The starting design is a 68-residue minibinder directed at translation initiation factor IF-2 from a marine sediment metagenome, whose sequence here may be just one domain. Every structure and binding effect described is a computed prediction, not a measurement.

Target: MGIRHYNIIYNLVDDVDKALKGMLEPSYVEVIDGRAEVRAIFSAGRKEKAAGVHVTEGKATRGVSTRLRRGEQVVVESVVSSLRRFKDNVKEVSAGYECGVVIEDFNEFQVGDILEFFRREKAS

Starting binder: SNKEARIEEIIKKVEEAEDEEEVEALEEEFERLREETPISPDLAFEAFMRLFMRFDEIERRAEEAEQQ

In silico complex, binder last:
């Protein structure tokens, strides 16, 4: 009797806890992959511009979110659509190296802009 | 420095490269040299930019020749 009632109580509490966790929206955190400094701007197509950058911290990564900072202002948040070293399209570029970066639907780079590359992950 | 003079020679040769194979050979030499000894970030960026843009220019010329 006692053991069965005790097990039922533990199962109920556990079930309620799982239901409450399922009702909560997951929280997200930004995971910073790297940073780069824009040092040149050039054409990447008919109306597209690319930034020639030097990666200063971590890595630049294709297909992740990017935030462009100009001084203290965030100018745009978007996605890295293209990442090139010379003729090669690459997935990532490490700190200390150079690359060409295209940002989705954005062309207004200026020399001195700072790109942050980041992902959002569940913190749960 | 001796390594920086060699990088500057690569930059000069890039201006004369006529096909992708020549540009690729210069890219490989540049990357090898920078692995041997650290070089100025400004010189490294200049070499990168010249190589990057020369490849695009060679591709563009090839596309224009096909349209003629």
């Amino acid at each position: 009797m006692g053991i069965r009632h005790y097990n039922i109580i533990y199962n109920l509490v556990d079930d309620v806890d799982k239901a409450l966790k399922g009702m909560l929206e997951p929280s997200y955190v930004e995971v910073i992959d790297g940073r780069a400094e824009v040092r040149a701007i050039f054409s990447a197509g008919r109306k597209e511009k690319a930034a020639g950058v030097h990666v200063t911290e971590g890595k630049a990564t294709r297909g992740v979110s990017t935030r462009l900072r100009r001084g203290e202002q965030v100018v745009v948040e978007s996605v890295v659509s293209s990442l090139r070293r010379f003729k090669d399209n690459v997935k990532e570029v490490s700190a200390g190296y150079e690359c060409g970066v295209v940002i989705e639907d954005f062309n207004e780079f200026q020399v001195g802009d700072i790109l942050e590359f980041f992902r959002r992950e569940k913190a749960s | 420095s001796n390594k920086e003079a060699r990088i500057e020679e690569i930059i000069k040769k890039v201006e004369e490269a006529e096909d992708e194979e020549e540009v690729e050979a210069l890219e490989e030499e540049f990357e090898r040299l920078r692995e041997e000894t650290p070089i100025s970030p400004d010189l490294a960026f200049e070499a990168f930019m010249r190589l990057f843009m020369r490849f695009d220019e060679i591709e563009r010329r090839a596309e224009e020749a096909e349209q003629q």

The binder lays its second and third helices against a patch of target strands and the loop from Arg85 to Lys87. Helix 3 supplies mostly hydrophobic side chains: Phe45 and Met49 sit near the target's Ala40, while Phe48, Leu51 and Phe52 gather around the target's Phe86, joined by Phe30 from helix 2. Salt bridges link the binder's Glu24, Glu31, Arg34, Asp42 and Asp56 to the target's Lys87, Arg85, Glu98, Arg39 and Arg84, respectively. Each trial mutates the current lead, initially this design, and is judged against it.

Q: The binder's Phe52, in helix 3, rests against the target's Phe42, Arg84, Phe86 and Gly100. What does p.Phe52Met do?

A: It is predicted to strengthen binding, and this design becomes the current lead. Met52 keeps the contacts except that with Gly100, and the binder's Phe48 now also reaches the target's Arg85. A flexible hydrophobic chain may fit between the target's aromatic rings more comfortably than a rigid ring does.

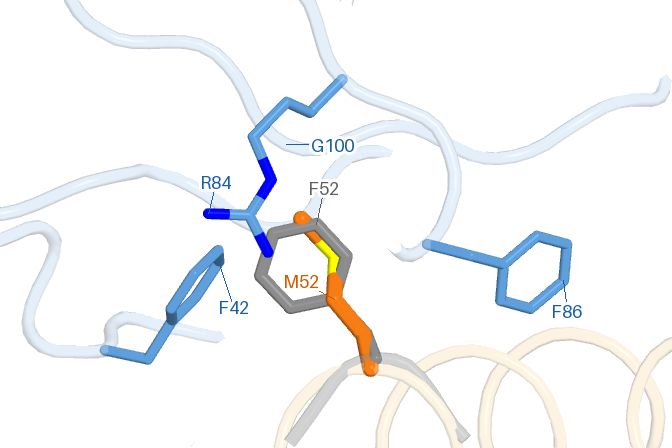
Binder mutation p.Phe52Met beside the target's Phe42, Arg84, Phe86 and Gly100, with the old side chain gray, the new one orange and target residues blue. Throughout, dashed lines are the polar contacts of just the one model drawn; the description keeps to bonds found in a majority of the models.

Q: The binder's Ala44, in helix 3, only grazes the target's Glu98. How does p.Ala44Ile fare?

A: Predicted binding is much weaker. Ile44 still only grazes Glu98. Elsewhere, the binder's Met49 loses the target's Ala40, and its Glu20 gains a salt bridge to the target's Lys87. These shifts explain little, but a larger side chain may crowd this spot and disturb how the helix sits.

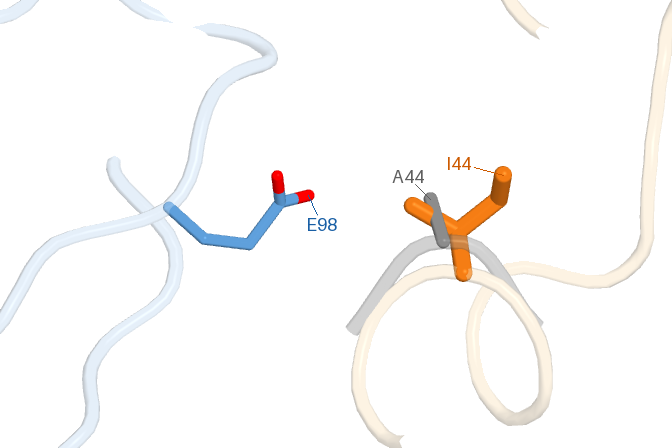
Binder mutation p.Ala44Ile with the target's Glu98.

Q: In helix 2, the binder's Glu24 lies against the target's Lys87 and forms a salt bridge with it. What follows from p.Glu24Asp?

A: The mutation is predicted to be harmless, but brings no gain and is not kept. Asp24 retains the salt bridge while losing the packing, which suggests that the extra length of glutamate matters little.

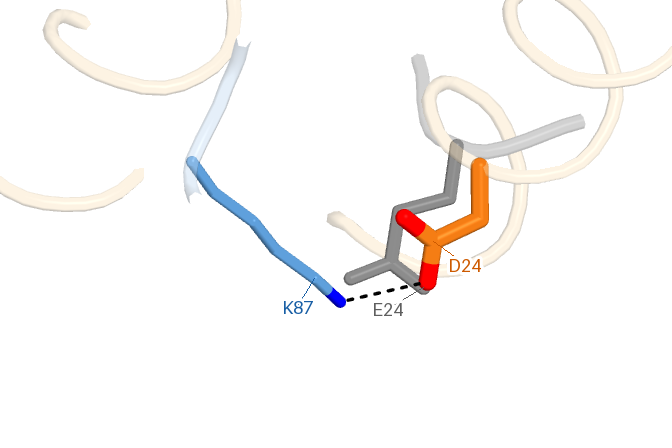
Binder mutation p.Glu24Asp with the target's Lys87.

Q: The binder's Glu66, near the end of helix 3, has no lasting contact with the target. What is the effect of p.Glu66Ala?

A: Predicted binding is essentially unchanged, and the current lead stays. Ala66 makes no steady contact either, so the position probably lies too far from the interface to matter.

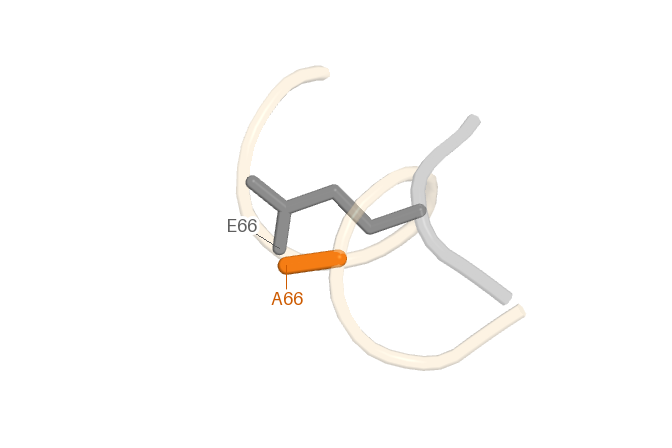
Binder mutation p.Glu66Ala, with no target residue near enough to draw.

Q: The binder's Arg34, in helix 2, forms a salt bridge with the target's Glu98, hydrogen-bonds to the backbone of Gly96 and leans on Tyr97, while sitting near the like-charged Arg85. What happens with p.Arg34Leu?

A: The design is far less likely to bind, by the model. Leu34 keeps only the Tyr97 contact. The salt bridge and backbone hydrogen bond, neither of which leucine's side chain can make, apparently outweigh any repulsion from Arg85.

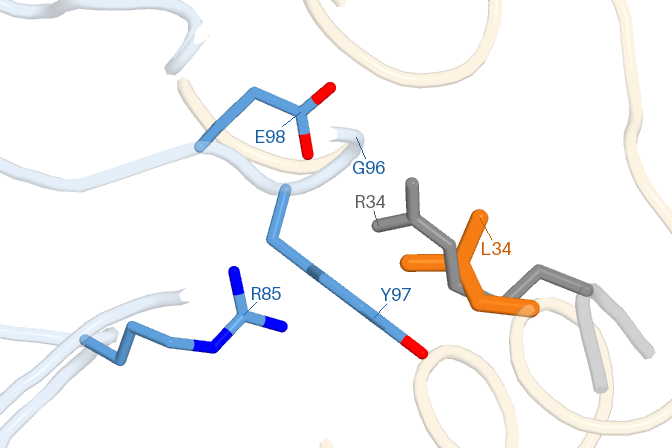
Binder mutation p.Arg34Leu with the target's Arg85, Gly96, Tyr97 and Glu98.

Q: The binder's Phe55, in helix 3, rests against the target's Lys87. How does p.Phe55Leu compare?

A: The predicted effect is neutral, so Phe55 remains. Leu55 touches both Phe86 and Lys87 of the target, and the binder's Glu27 is no longer close to the target's like-charged Asp88. A smaller hydrophobic side chain seems adequate here, although these favorable-looking changes earn nothing.

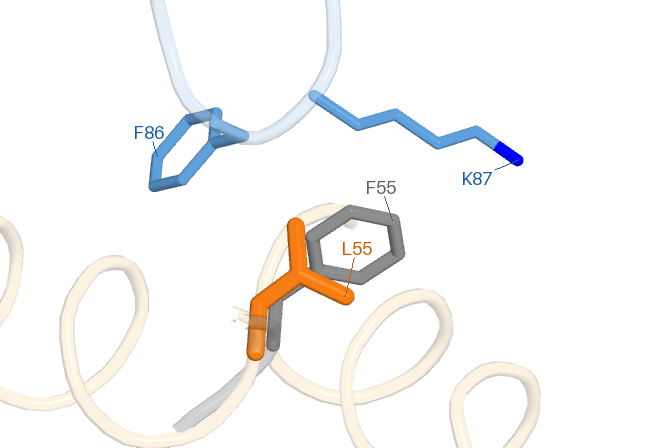
Binder mutation p.Phe55Leu with the target's Phe86 and Lys87.

Q: Early in helix 3, the binder's Asp42 forms a salt bridge with the target's Arg39. What does p.Asp42Pro do?

A: It is predicted to leave binding about the same, and is not carried forward. Pro42 has no steady target contact, while the binder's Glu20 gains a salt bridge to the target's Lys87. The lost bridge may be worth little, or the new one may offset it. Proline is also often tolerated at the start of a helix.

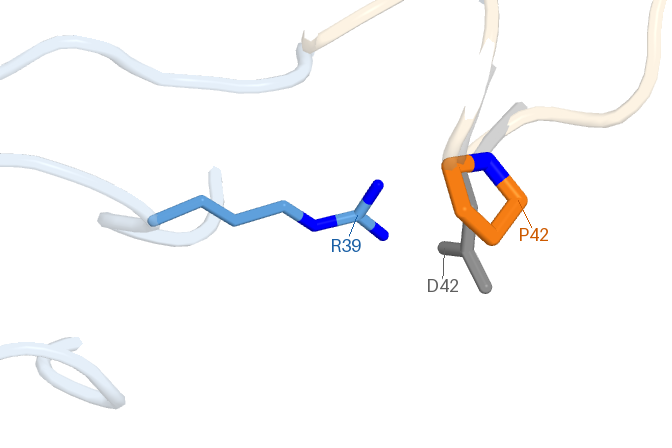
Binder mutation p.Asp42Pro with the target's Arg39.

Q: The binder's Phe48, in helix 3, nestles against the target's Arg85, Phe86, Glu98 and Cys99. What comes of p.Phe48Asn?

A: This mutation is predicted to be harmful. Asn48 touches and hydrogen-bonds to Glu98 but gives up the other contacts. The target's Phe86 also changes partners, losing the binder's Phe30 and Glu31 and gaining Val23 and Glu24. A small polar group probably cannot replace the ring's broad surface.

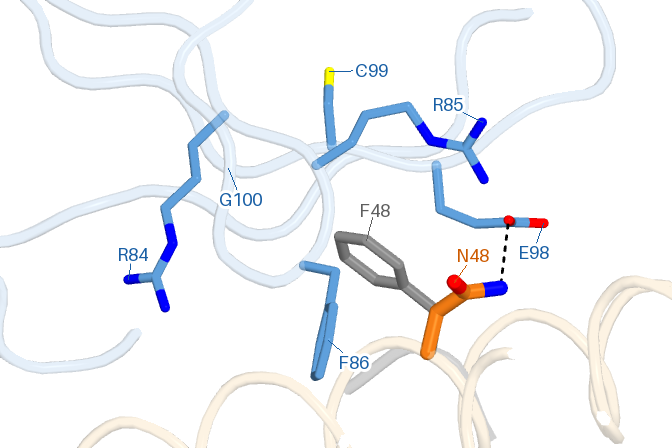
Binder mutation p.Phe48Asn with the target's Arg84 to Phe86 and Glu98 to Gly100.

Q: The binder's Glu31, in helix 2, forms a salt bridge with the target's Arg85 and touches Phe86. How does p.Glu31Met turn out?

A: Predicted binding is weaker. Met31 retains the Phe86 contact but cannot form the salt bridge, and the binder's Met49 slips away from the target's Ala40. The likely cost is leaving Arg85 without this acidic partner.

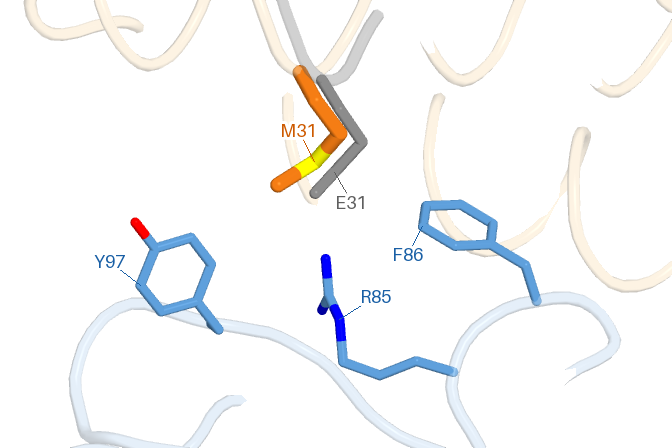
Binder mutation p.Glu31Met with the target's Arg85, Phe86 and Tyr97.

Q: The binder's Phe45, in helix 3, lies against the target's Arg39, Ala40, Gly52, Val53 and Glu98. What is the result of p.Phe45Asp?

A: The predicted effect is strongly negative. Asp45 forms a salt bridge with Arg39, which the binder's Asp42 loses, and it touches and hydrogen-bonds to the target's His54. It also brings a negative charge near Glu98. The binder's Met49 picks up Arg39, Gly52 and Val53, yet the ring's nonpolar fit seems worth much more than these replacements.

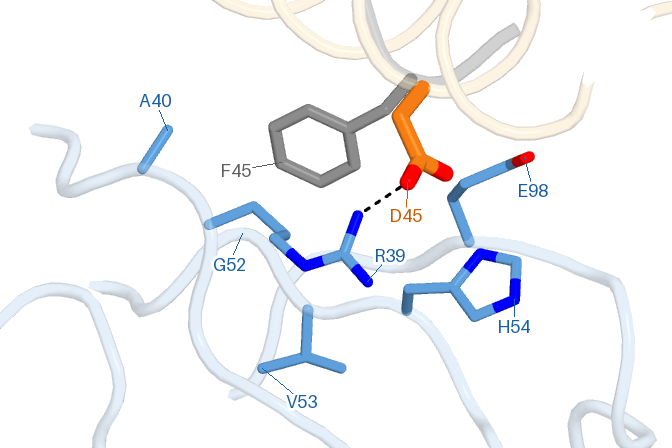
Binder mutation p.Phe45Asp with the target's Arg39, Ala40, Gly52, Val53, His54 and Glu98.

Q: With the binder's Phe45 in that same site, formed by the target's Arg39, Ala40, Gly52, Val53 and Glu98, what does p.Phe45Tyr do?

A: By the model, the design is much less likely to bind. No reliable bound arrangement emerges, so Tyr45's contacts are unknown. One possibility is that the site has neither room nor a partner for the added hydroxyl.

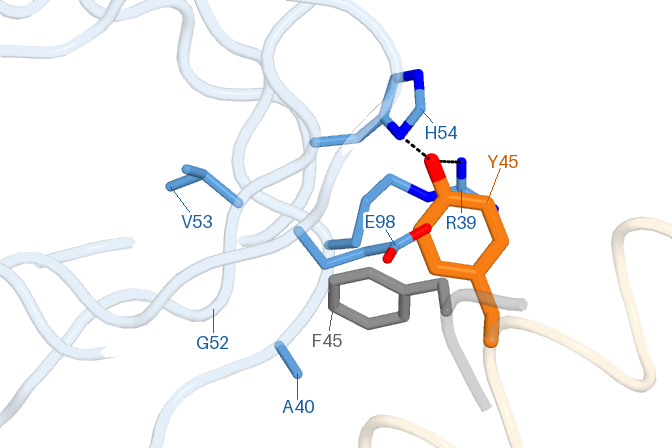
Binder mutation p.Phe45Tyr with the target's Arg39, Ala40, Gly52, Val53, His54 and Glu98.

Q: The binder's Ala44 makes only glancing contact with the target's Glu98. How does p.Ala44His fare?

A: It is predicted to weaken binding greatly, even though His44 gains a hydrogen bond to Glu98. Since hydrophobic isoleucine and polar histidine both do badly, bulk is the likeliest shared problem, though the contacts do not show this directly.

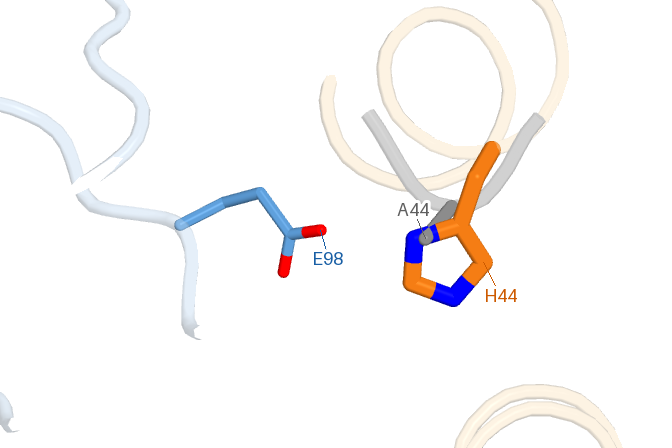
Binder mutation p.Ala44His with the target's Glu98.

Q: The ring of the binder's Phe48 meets the target's Arg85, Phe86, Glu98 and Cys99. What follows from p.Phe48Met?

A: Predicted binding is far weaker. Met48 keeps these contacts except Arg85, and the binder's Met49 gains the target's Gly52. So modest a change in contacts hardly explains the drop. Together with the asparagine result, it suggests that this site needs a flat aromatic shape, and that hydrophobicity alone is not enough.

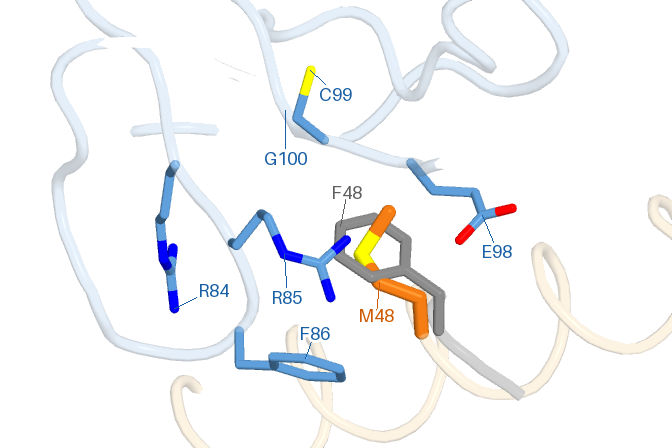
Binder mutation p.Phe48Met with the target's Arg84 to Phe86 and Glu98 to Gly100.

Q: The binder's Phe55 lies alongside the target's Lys87. What is the effect of p.Phe55Tyr?

A: The mutation is predicted to be helpful, and the current lead now carries both Met52 and Tyr55. Tyr55 touches the target's Phe86 as well as Lys87. The binder's Glu20 gains a salt bridge to Lys87, and its Glu27 is no longer near the target's Asp88. Leucine also reached Phe86 and eased that like-charge pairing without benefit, so those changes alone are unlikely to be the cause. A ring with a polar tip may suit this charged loop, and the Glu20 bridge may contribute.

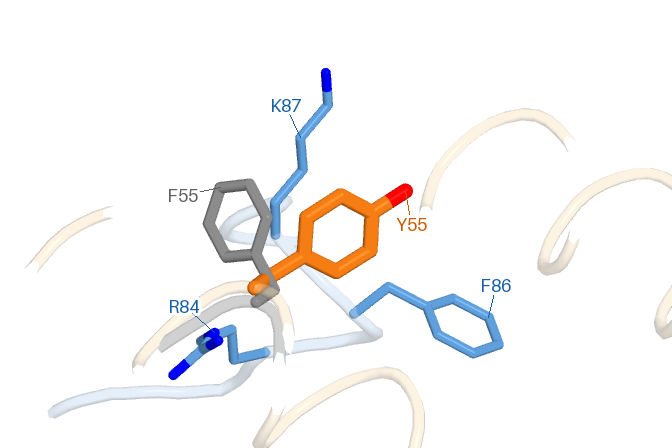
Binder mutation p.Phe55Tyr with the target's Arg84, Phe86 and Lys87.

Q: The binder's Glu59, farther along helix 3, makes no consistent target contact. What happens with p.Glu59Arg?

A: Predicted binding stays about level, and the current lead is retained. Arg59 comes near the target's like-charged Arg84, and the bridge from the binder's Glu20 to the target's Lys87 disappears. Neither seems to cost much, perhaps because water screens charges at the edge of the interface.

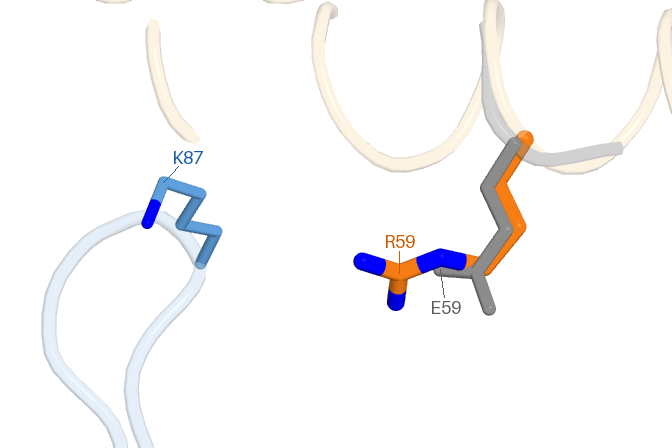
Binder mutation p.Glu59Arg with the target's Lys87.

Q: With Tyr55 present, the binder's Phe48 still contacts the target's Arg85, Phe86, Glu98 and Cys99. What does p.Phe48Asn do in this setting?

A: The predicted effect is again negative. Asn48 hydrogen-bonds to Glu98 and touches both it and Phe86, but loses Arg85 and Cys99. The binder's Met49 trades the target's Phe42 for Gly52, and its Met52 reaches Gly100. As before, a hydrogen bond appears to be a poor substitute for the ring.

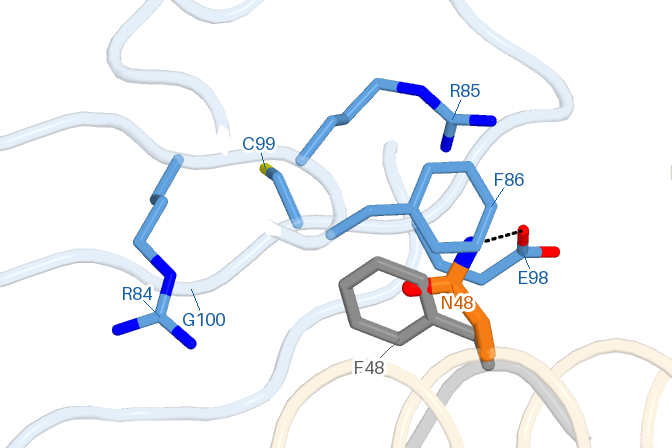
Binder mutation p.Phe48Asn with the target's Arg84 to Phe86 and Glu98 to Gly100.

The best design overall is p.Phe52Met/p.Phe55Tyr. Its predicted binding is much stronger than that of the starting design, and its interface is modelled with confidence.

Final binder: SNKEARIEEIIKKVEEAEDEEEVEALEEEFERLREETPISPDLAFEAFMRLMMRYDEIERRAEEAEQQ

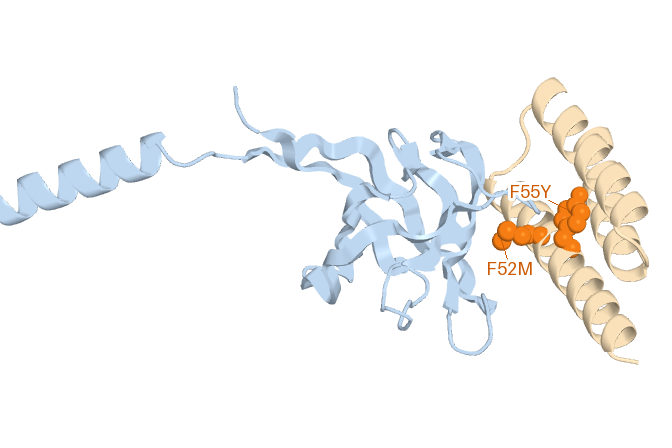
The whole final complex, with the target pale blue, the binder pale orange and the side chains that differ from the start as orange spheres.

For this target, the predictions favor a hydrophobic helix face flanked by a few well-placed charges. Binder positions 45 and 48 are best left as phenylalanine, the first against the target's Ala40, Gly52 and Val53, the second between its Phe86 and Glu98. Position 52 prefers flexible methionine to phenylalanine, and position 55 does best with tyrosine beside the target's Phe86 and Lys87. The binder's Phe30, Met49 and Leu51 complete this surface but are untested.

Among the charged residues, the predictions favor keeping the binder's Arg34 for the target's Glu98 and Gly96 backbone, and Glu31 for the target's Arg85. Binder positions 24, 42, 59 and 66 tolerate the mutations tried. The changes to avoid are enlarging Ala44, replacing Arg34 or Glu31 with a nonpolar residue, adding a hydroxyl to Phe45, and giving up either central ring, even in exchange for a new hydrogen bond or salt bridge.